# A nanobody on the strands of a peroxynitrite isomerase

The surface this nanobody covers is mostly β-strand, where small and hydrophobic side chains lie among exposed glutamates. The target is a peroxynitrite isomerase from a Pseudonocardiales bacterium, possibly a single domain of it. Every structure and outcome here comes from computational prediction, with no binding measured.

Target: MDAVTLGQGIELHAQCQPLAPLLGVWRGEGLAQYPSLLGQFRYGQQITFAHDGRPFLVYEARAWLLNSSGEVLRPAAREVGWWRVDEEETIEVVLAHMFGICEIYYGGRTGETTWELEADAIARTDTARETTAAARLYGILENGDLVYAEERALRGLPLQPHLSAQLARIAG

Starting nanobody: EVQLVESGGGQVETGGSLRLSCQASGSLEDLFLMAWFRQRPGKEREFVATIFVALDAITYGSSVKGRFTISRDNAKSTVYLQMNSLKPEDTAVYYCYARRLRGRSWGQGTQVTVSS

Predicted structure:
């Protein structure tokens, strides 16, 4: 998301105030786990939440694989989208993923700095593996770090990938 | 569907302590989140404390920070809320909450009454 403007100097839309703590650029590490194989992979990640004063945030997350020493091996998943908020504080997220999936999530704020999302609709290209369910949780810890957990159900795989990460704010 | 049963509520004087328990019907490690909420008389239900299960990361509501501690015992499938330095404003029904990939669960609630 190299060209994304963070929205500095622009007043955040009132409807987006429930999302205000998320604004900024976040970087840190996560773990992708496949419990039935006892396998796991470390990844680095950067997440950006930005706005232009309209009733939505622009969202990008990009990841890269790490080896056991923390060195970057190669680029990994990328997703982009928008977090929208309606007048009743329902959160709507539209995401596109580089691996051929588009998702619509609904959710809401469940604590002062916690947000829950559940996928309502998932579409895919013919060559993408089908995702049948997805859910995400986001939170801001007392130390200011962003944490999230994500789980997906994939058709035809015995494994249900689980992602979790902790990211520090680096801008915004 | 996760079943949640709270216990440990009761009456205590200002400055006192109580420990609430919430037993879940399944493994805590299968959940995204466990939390406590409360509903004070005449108020809407409000957030108290949360554990993000996979990261073992914890957040608190601003009105309880420094006084309440959330914790868990995976072997007993139980989440606790240790409440110290209680104030009359903490009088409420306290609810346990759990979230997983598909679904949310609430406990029945337990009454906490803090007398002057």
């Amino acid at each position: 998301m190299d060209a994304v403007t963070l929205g500095q100097g622009i007043e955040l839309h009132a409807q987006c105030q429930p999302l205000a703590p998320l604004l900024g650029v976040w970087r840190g590490e996560g773990l992708a786990q496949y419990p039935s194989l006892l396998g796991q992979f470390r990844y680095g990640q950067q997440i950006t939440f930005a706005h232009d004063g309209r009733p939505f945030l622009v969202y990008e997350a990009r990841a890269w694989l790490l080896n056991s020493s923390g060195e970057v091996l190669r680029p990994a998943a990328r997703e982009v989208g928008w977090w929208r908020v309606d007048e009743e504080e329902t959160i709507e997220v539209v995401l596109a993923h580089m691996f051929g999936i588009c998702e619509i999530y609904y959710g809401g704020r469940t604590g002062e700095t916690t947000w829950e999302l559940e996928a309502d609709a998932i579409a895919r290209t013919d060559t993408a593996r089908e995702t049948t369910a997805a859910a995400r949780l986001y939170g801001i810890l007392e130390n200011g770090d962003l944490v999230y957990a994500e789980e997906r159900a994939l058709r035809g795989l015995p494994l249900q990938p689980h992602l979790s990460a902790q990211l520090a704010r680096i801008a915004g | 569907e996760v079943q949640l049963v709270e216990s440990g509520g009761g009456q205590v004087e200002t400055g006192g302590s109580l420990r609430l328990s919430c037993q879940a019907s399944g493994s805590l490690e299968d959940l995204f989140l466990m939390a406590w909420f409360r509903q004070r008389p005449g108020k809407e239900r409000e957030f108290v404390a949360t554990i993000f299960v996979a990261l073992d990361a914890i957040t608190y509501g601003s009105s309880v920070k420094g006084r309440f501690t959330i914790s868990r015992d995976n072997a007993k499938s139980t989440v606790y809320l240790q409440m110290n330095s209680l104030k009359p404003e903490d009088t409420a029904v306290y609810y346990c909450y759990a979230r997983r990939l598909r679904g949310r669960s609430w406990g029945q609630g337990t009454q906490v009454t803090v007398s002057s």

Numbering is sequential along each chain, with no antibody scheme. Each mutant is compared with the reference, the best design so far, and all swaps are in the binder.

## CDR2 and the edge of the site

What does A54H/L55Q do in CDR2? Prediction: computed binding stays about level, so the starting design remains the reference. H54 reaches target H162 and S164, where alanine only grazed S164. Q55 keeps leucine's packing against target V147 and S164 and hydrogen-bonds to the backbone of Y148 and A165. Burying a polar amide may cost what those bonds earn.

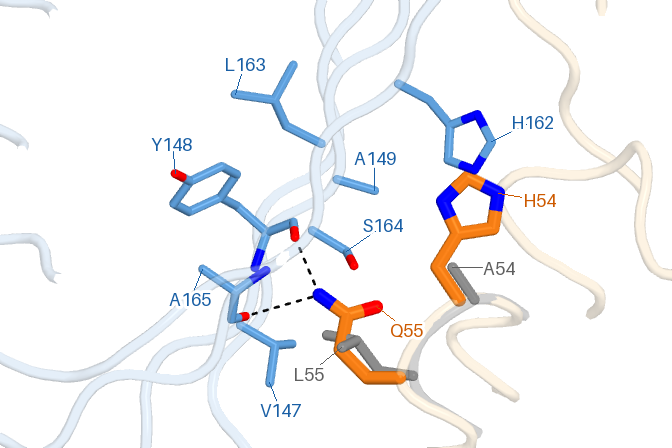
A54H/L55Q near target V147, Y148, H162, S164 and A165, with old side chains gray, new ones orange and target residues blue. The close-ups each come from a single predicted structure, whose polar contacts are dashed; the text counts only contacts that most of the models share.

## The central strands and their glutamates

How does F32L/Y97D, in CDR1 and CDR3, fare? Prediction: the modelled interface deteriorates. In the reference, F32 rests on target A135, L137 and E151, and Y97 hydrogen-bonds to target E116. The mutant cannot be placed reliably, but an aspartate could well repel that glutamate.

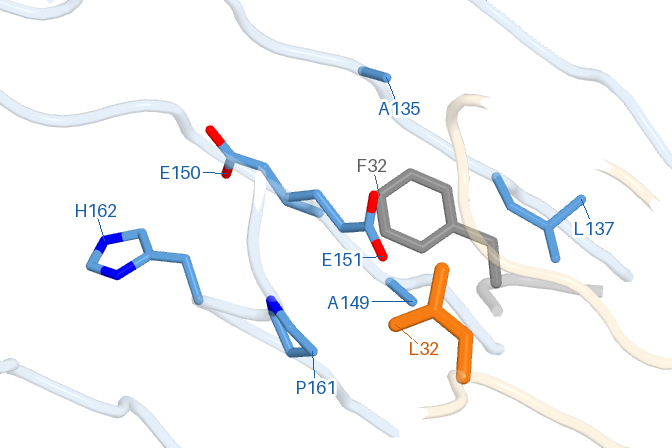
F32L beside target A135, L137 and E151.

What about F32Y/R102I? Prediction: computed binding goes down, with no dependable pose. Tyrosine adds a hydroxyl to a ring lying near target L137. In CDR3, R102 touched target A133 and hydrogen-bonded to the T132 backbone, which isoleucine's side chain cannot do. Either swap could be responsible.

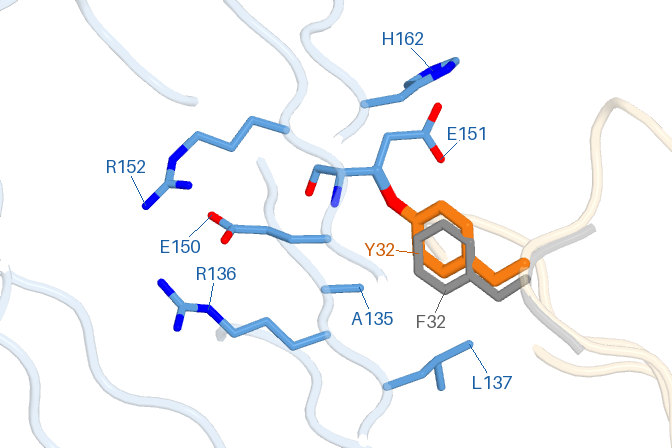
F32Y beside target A135, L137 and E151.

Does Y97F/L101I make a difference? Prediction: affinity decreases, and the binder's placement becomes uncertain. Phenylalanine lacks the hydroxyl that Y97 offers target E116. Isoleucine branches closer to the backbone than leucine and may fit differently against target A133–A135 and E151.

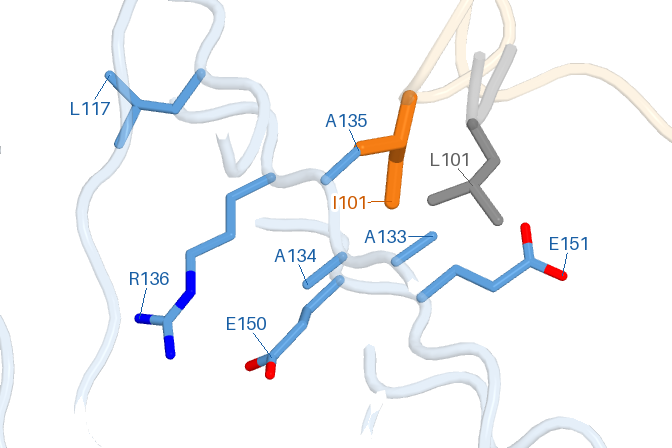
L101I laid onto the reference pose, near target A133–A135 and E151.

Where does A54S/Y97N lead? Prediction: the modelled interface deteriorates, leaving no trustworthy pose. A54 had little contact to lose. Asparagine can donate a hydrogen bond, but is probably too short to replace Y97 against target E116.

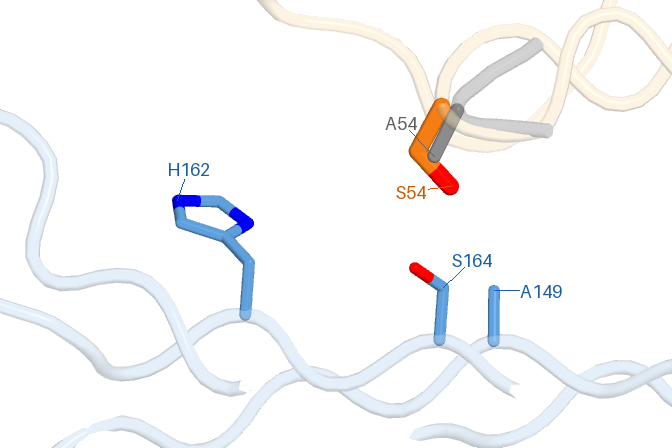
A54S near target A149, H162 and S164.

What follows from F52Q/R99H? Prediction: affinity decreases sharply, and no reliable pose emerges. F52 in CDR2 covered target T114, L137–G139 and V147, while R99 in CDR3 formed salt bridges with E116 and E118. Glutamine offers less nonpolar surface and histidine is mostly uncharged, so both anchors may be weakened.

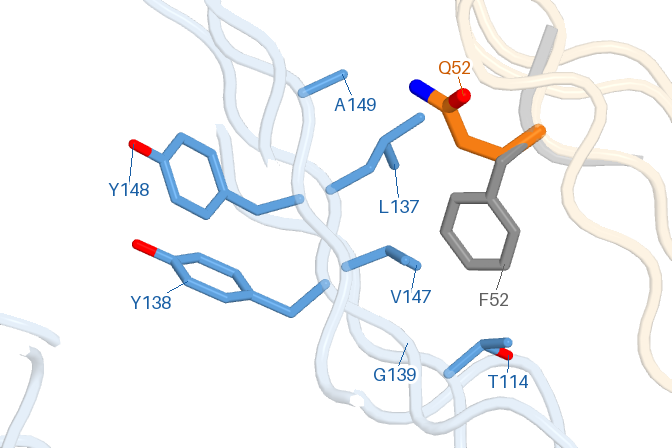
F52Q laid onto the reference pose, near target L137–G139 and V147.

## CDR1 and its neighbours

How does F32S/F52W/R100A compare? Prediction: the modelled interface improves, and this mutant becomes the reference. S32 trades ring packing for a hydrogen bond to target E151. W52 leaves T114 but extends to Y148 and A149, plausibly because tiny G139 makes room for a broad ring. A100 skims E151, where arginine had no stable contact, and binder L101 gains a backbone hydrogen bond to E151 and contact with R152. The swaps' separate shares are unknown.

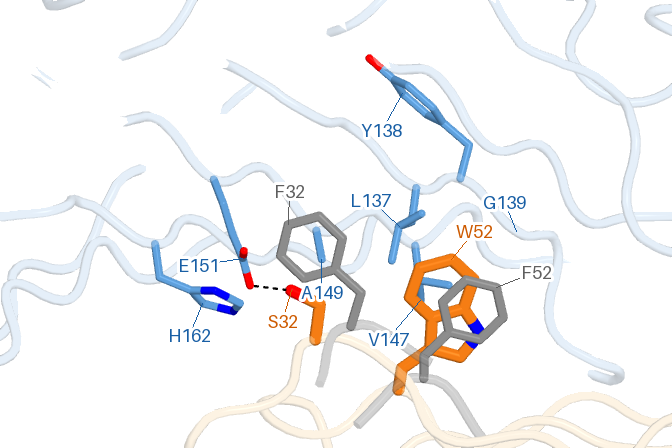
F32S and F52W near target L137–G139, V147, A149 and E151.

What happens with S32F/T59Y/R104K? Prediction: computed binding goes down steeply. The pose is too uncertain to read, but phenylalanine cannot keep serine's bond to target E151. Tyrosine adds bulk where T59 in CDR2 brushed target I140 and L141, and lysine shortens the CDR3 side chain that paired with E118.

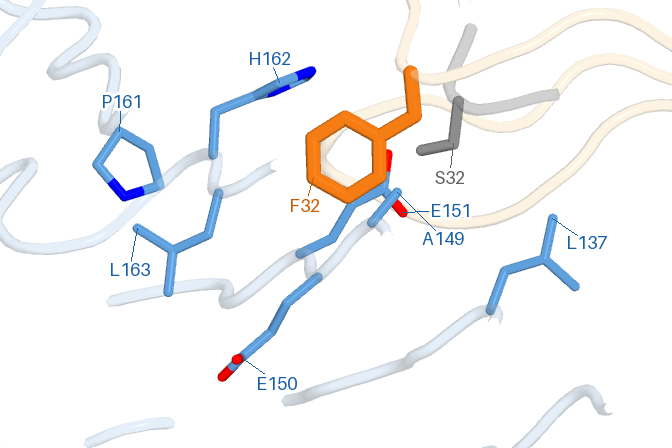
S32F near target L137, E151 and H162.

And with S32G/A54Y? Prediction: the modelled interface deteriorates badly, with no credible placement. Glycine removes the hydroxyl that bonded to target E151 and may loosen CDR1. Tyrosine needs far more room than A54 near target Q33 and S164.

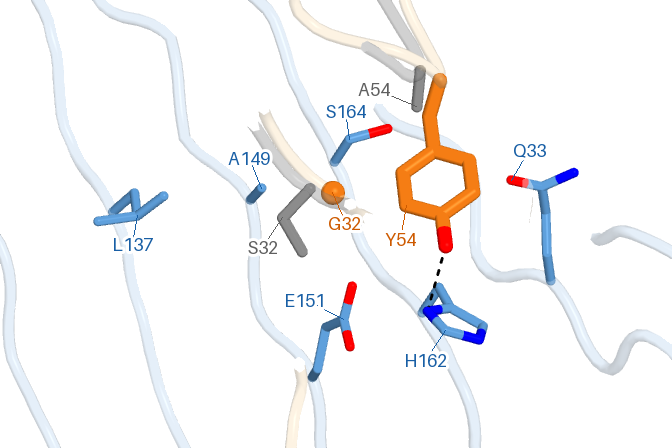
S32G/A54Y near target Q33, E151, H162 and S164.

What is the effect of S32T/Y97F? Prediction: affinity decreases greatly, and the pose is again unresolved. Threonine keeps a hydroxyl for target E151, though its methyl might crowd the site. Y97F has now featured in both this setback and an earlier one, which casts suspicion on losing the bond to target E116 without isolating it.

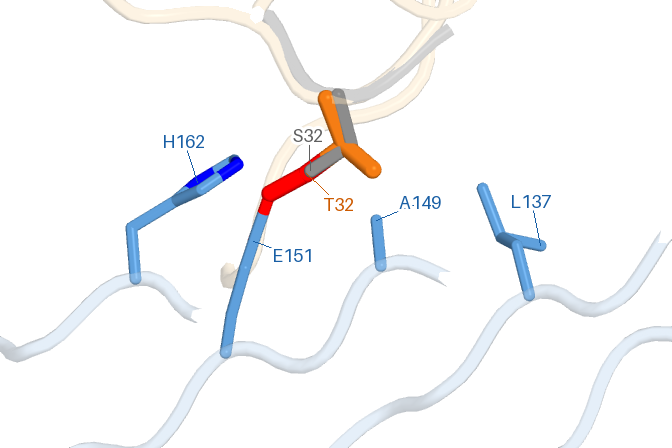
S32T near target L137, A149 and E151.

## CDR3 and the surrounding contacts

What comes of L33I/R102L? Prediction: computed binding goes up strongly, making this the new reference. I33 in CDR1 rests on target L137 just as leucine did. R102 had no lasting contact in the previous reference, whereas L102 settles on target A133, A134, E151 and A153 and makes a backbone hydrogen bond to E151. Binder L101 gives up A134, R152 and A153, while F47 and T59 reach target T114. Leucine covering the alanine patch is the likeliest explanation, though the swaps came together.

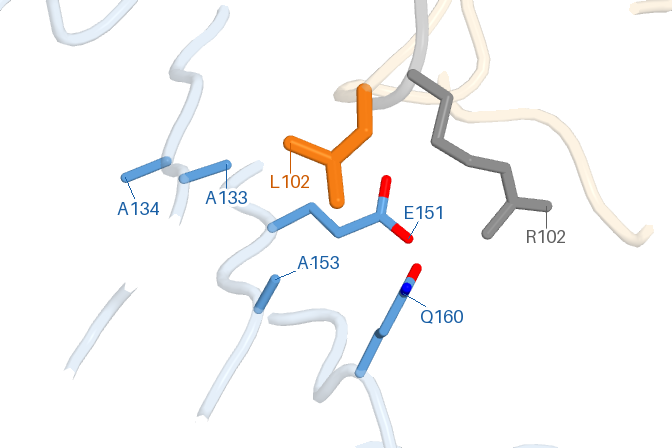
R102L near target A133, A134, E151 and A153.

How does L101V/L102V turn out? Prediction: the modelled interface deteriorates severely. V101 preserves the backbone bond to target E151, but V102 loses its own and touches only A133. Valine seems too short to span the patch, and a new salt bridge from binder R104 to target E116 does not compensate.

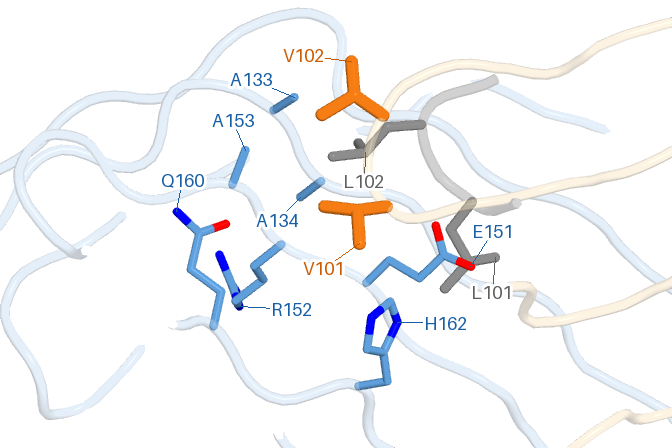
L101V/L102V near target A133, A134, E151 and A153.

What does L31F/I58A, in CDR1 and CDR2, bring? Prediction: affinity increases, and both swaps are carried into the reference. Neither residue at 31 holds on to the target, and A58, like isoleucine, only skirts target L141. Elsewhere, binder R104 gains a salt bridge with target E116, and L101 loses its backbone bond to E151. These contacts do not clearly explain the gain.

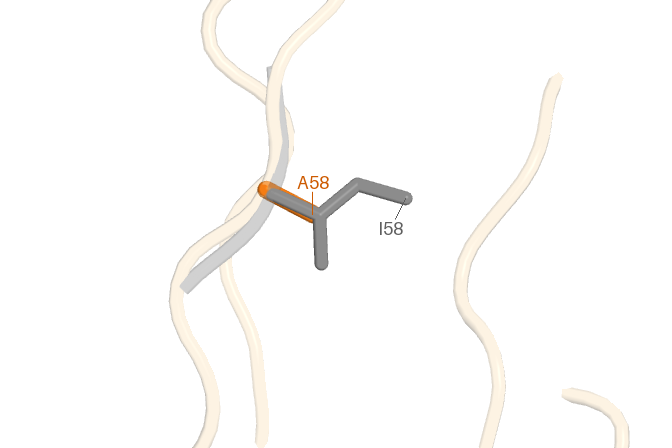
I58A, with no target residue close enough to be drawn.

How does W52Y/A54H/R104K perform? Prediction: computed binding goes down. Y52 hydrogen-bonds to the target backbone at Y138 and G139 but abandons L137 and A149, and H54 bonds to target Q33. K104 loses arginine's salt bridges with E116 and E118. Binder L102 also sheds packing, and the backbone bond to E151 passes to L101. The new polar contacts apparently cannot repay these losses.

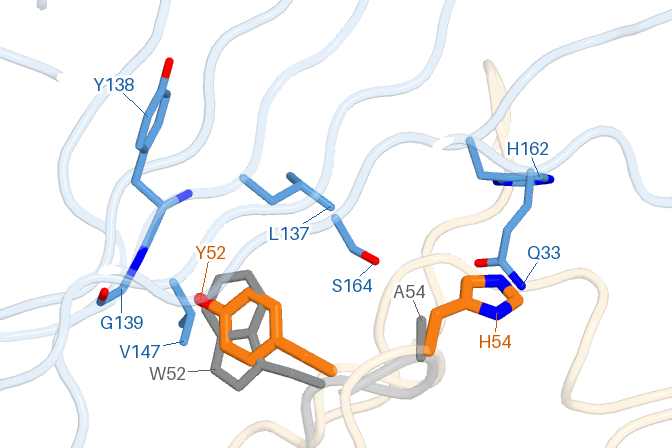
W52Y/A54H near target Q33, L137–G139 and V147.

What does T59V/Y97D/R99T do? Prediction: affinity decreases substantially. V59 keeps target T114 and adds L141, but D97 and T99 disengage from the target. The binder shifts, and framework S62 loses its hydrogen bond to target E112. Removing a positive charge and adding a negative one probably suits E116 and E118 poorly.

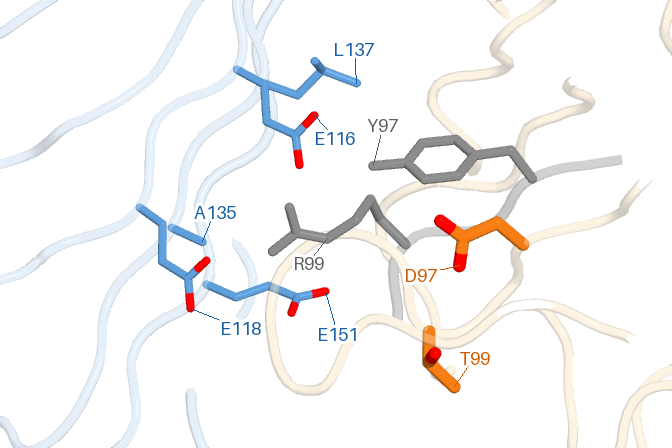
Y97D/R99T near target E116, E118 and L137.

What is the outcome of A54P/L102F? Prediction: the modelled interface deteriorates markedly. P54 presses against target S164, and F102 covers the same residues as leucine but loses the backbone bond to E151. Binder L101 gains packing, while S32 loses its bond to E151. The larger ring may disturb this region, or proline may strain CDR2.

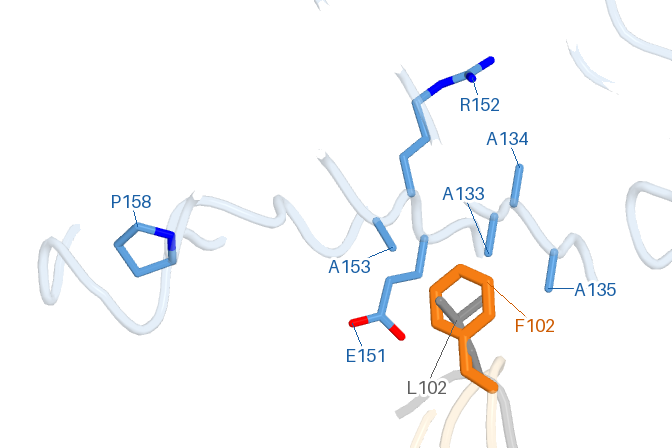
L102F near target A133–A135 and E151–A153.

## What the target asks of a binder

The best design combines L31F/F32S/L33I/F52W/I58A/R100A/R102L. Its predicted affinity is far above the start's, and its interface is modelled with confidence.

Final nanobody: EVQLVESGGGQVETGGSLRLSCQASGSLEDFSIMAWFRQRPGKEREFVATIWVALDAATYGSSVKGRFTISRDNAKSTVYLQMNSLKPEDTAVYYCYARALLGRSWGQGTQVTVSS

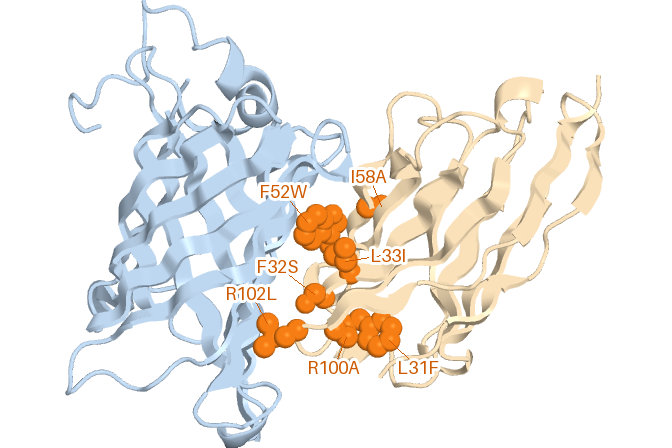
The final complex, with the target pale blue, the binder pale orange and side chains that differ from the start as orange spheres.

The predictions favor a broad aromatic at binder position 52, with tryptophan covering target L137–G139 and V147–A149. They also favor leucine at 102, spread over target A133–A135 and E151–A153 with a backbone bond to E151. Binder I33 and L55 add nonpolar packing on target L137 and V147, respectively.

The target's glutamates call for hydrogen-bond donors and positive charge: binder S32 for E151, S62 for E112, Y97 for E116, and R99 and R104 for E116 and E118.

The computed results argue against replacing Y97, shortening either arginine, exchanging S32 once it is in place, or putting valine or phenylalanine at 102. Extra hydrogen bonds from CDR2 bring no net predicted gain in these mutants. Since every mutant combines swaps, each of these preferences remains an inference.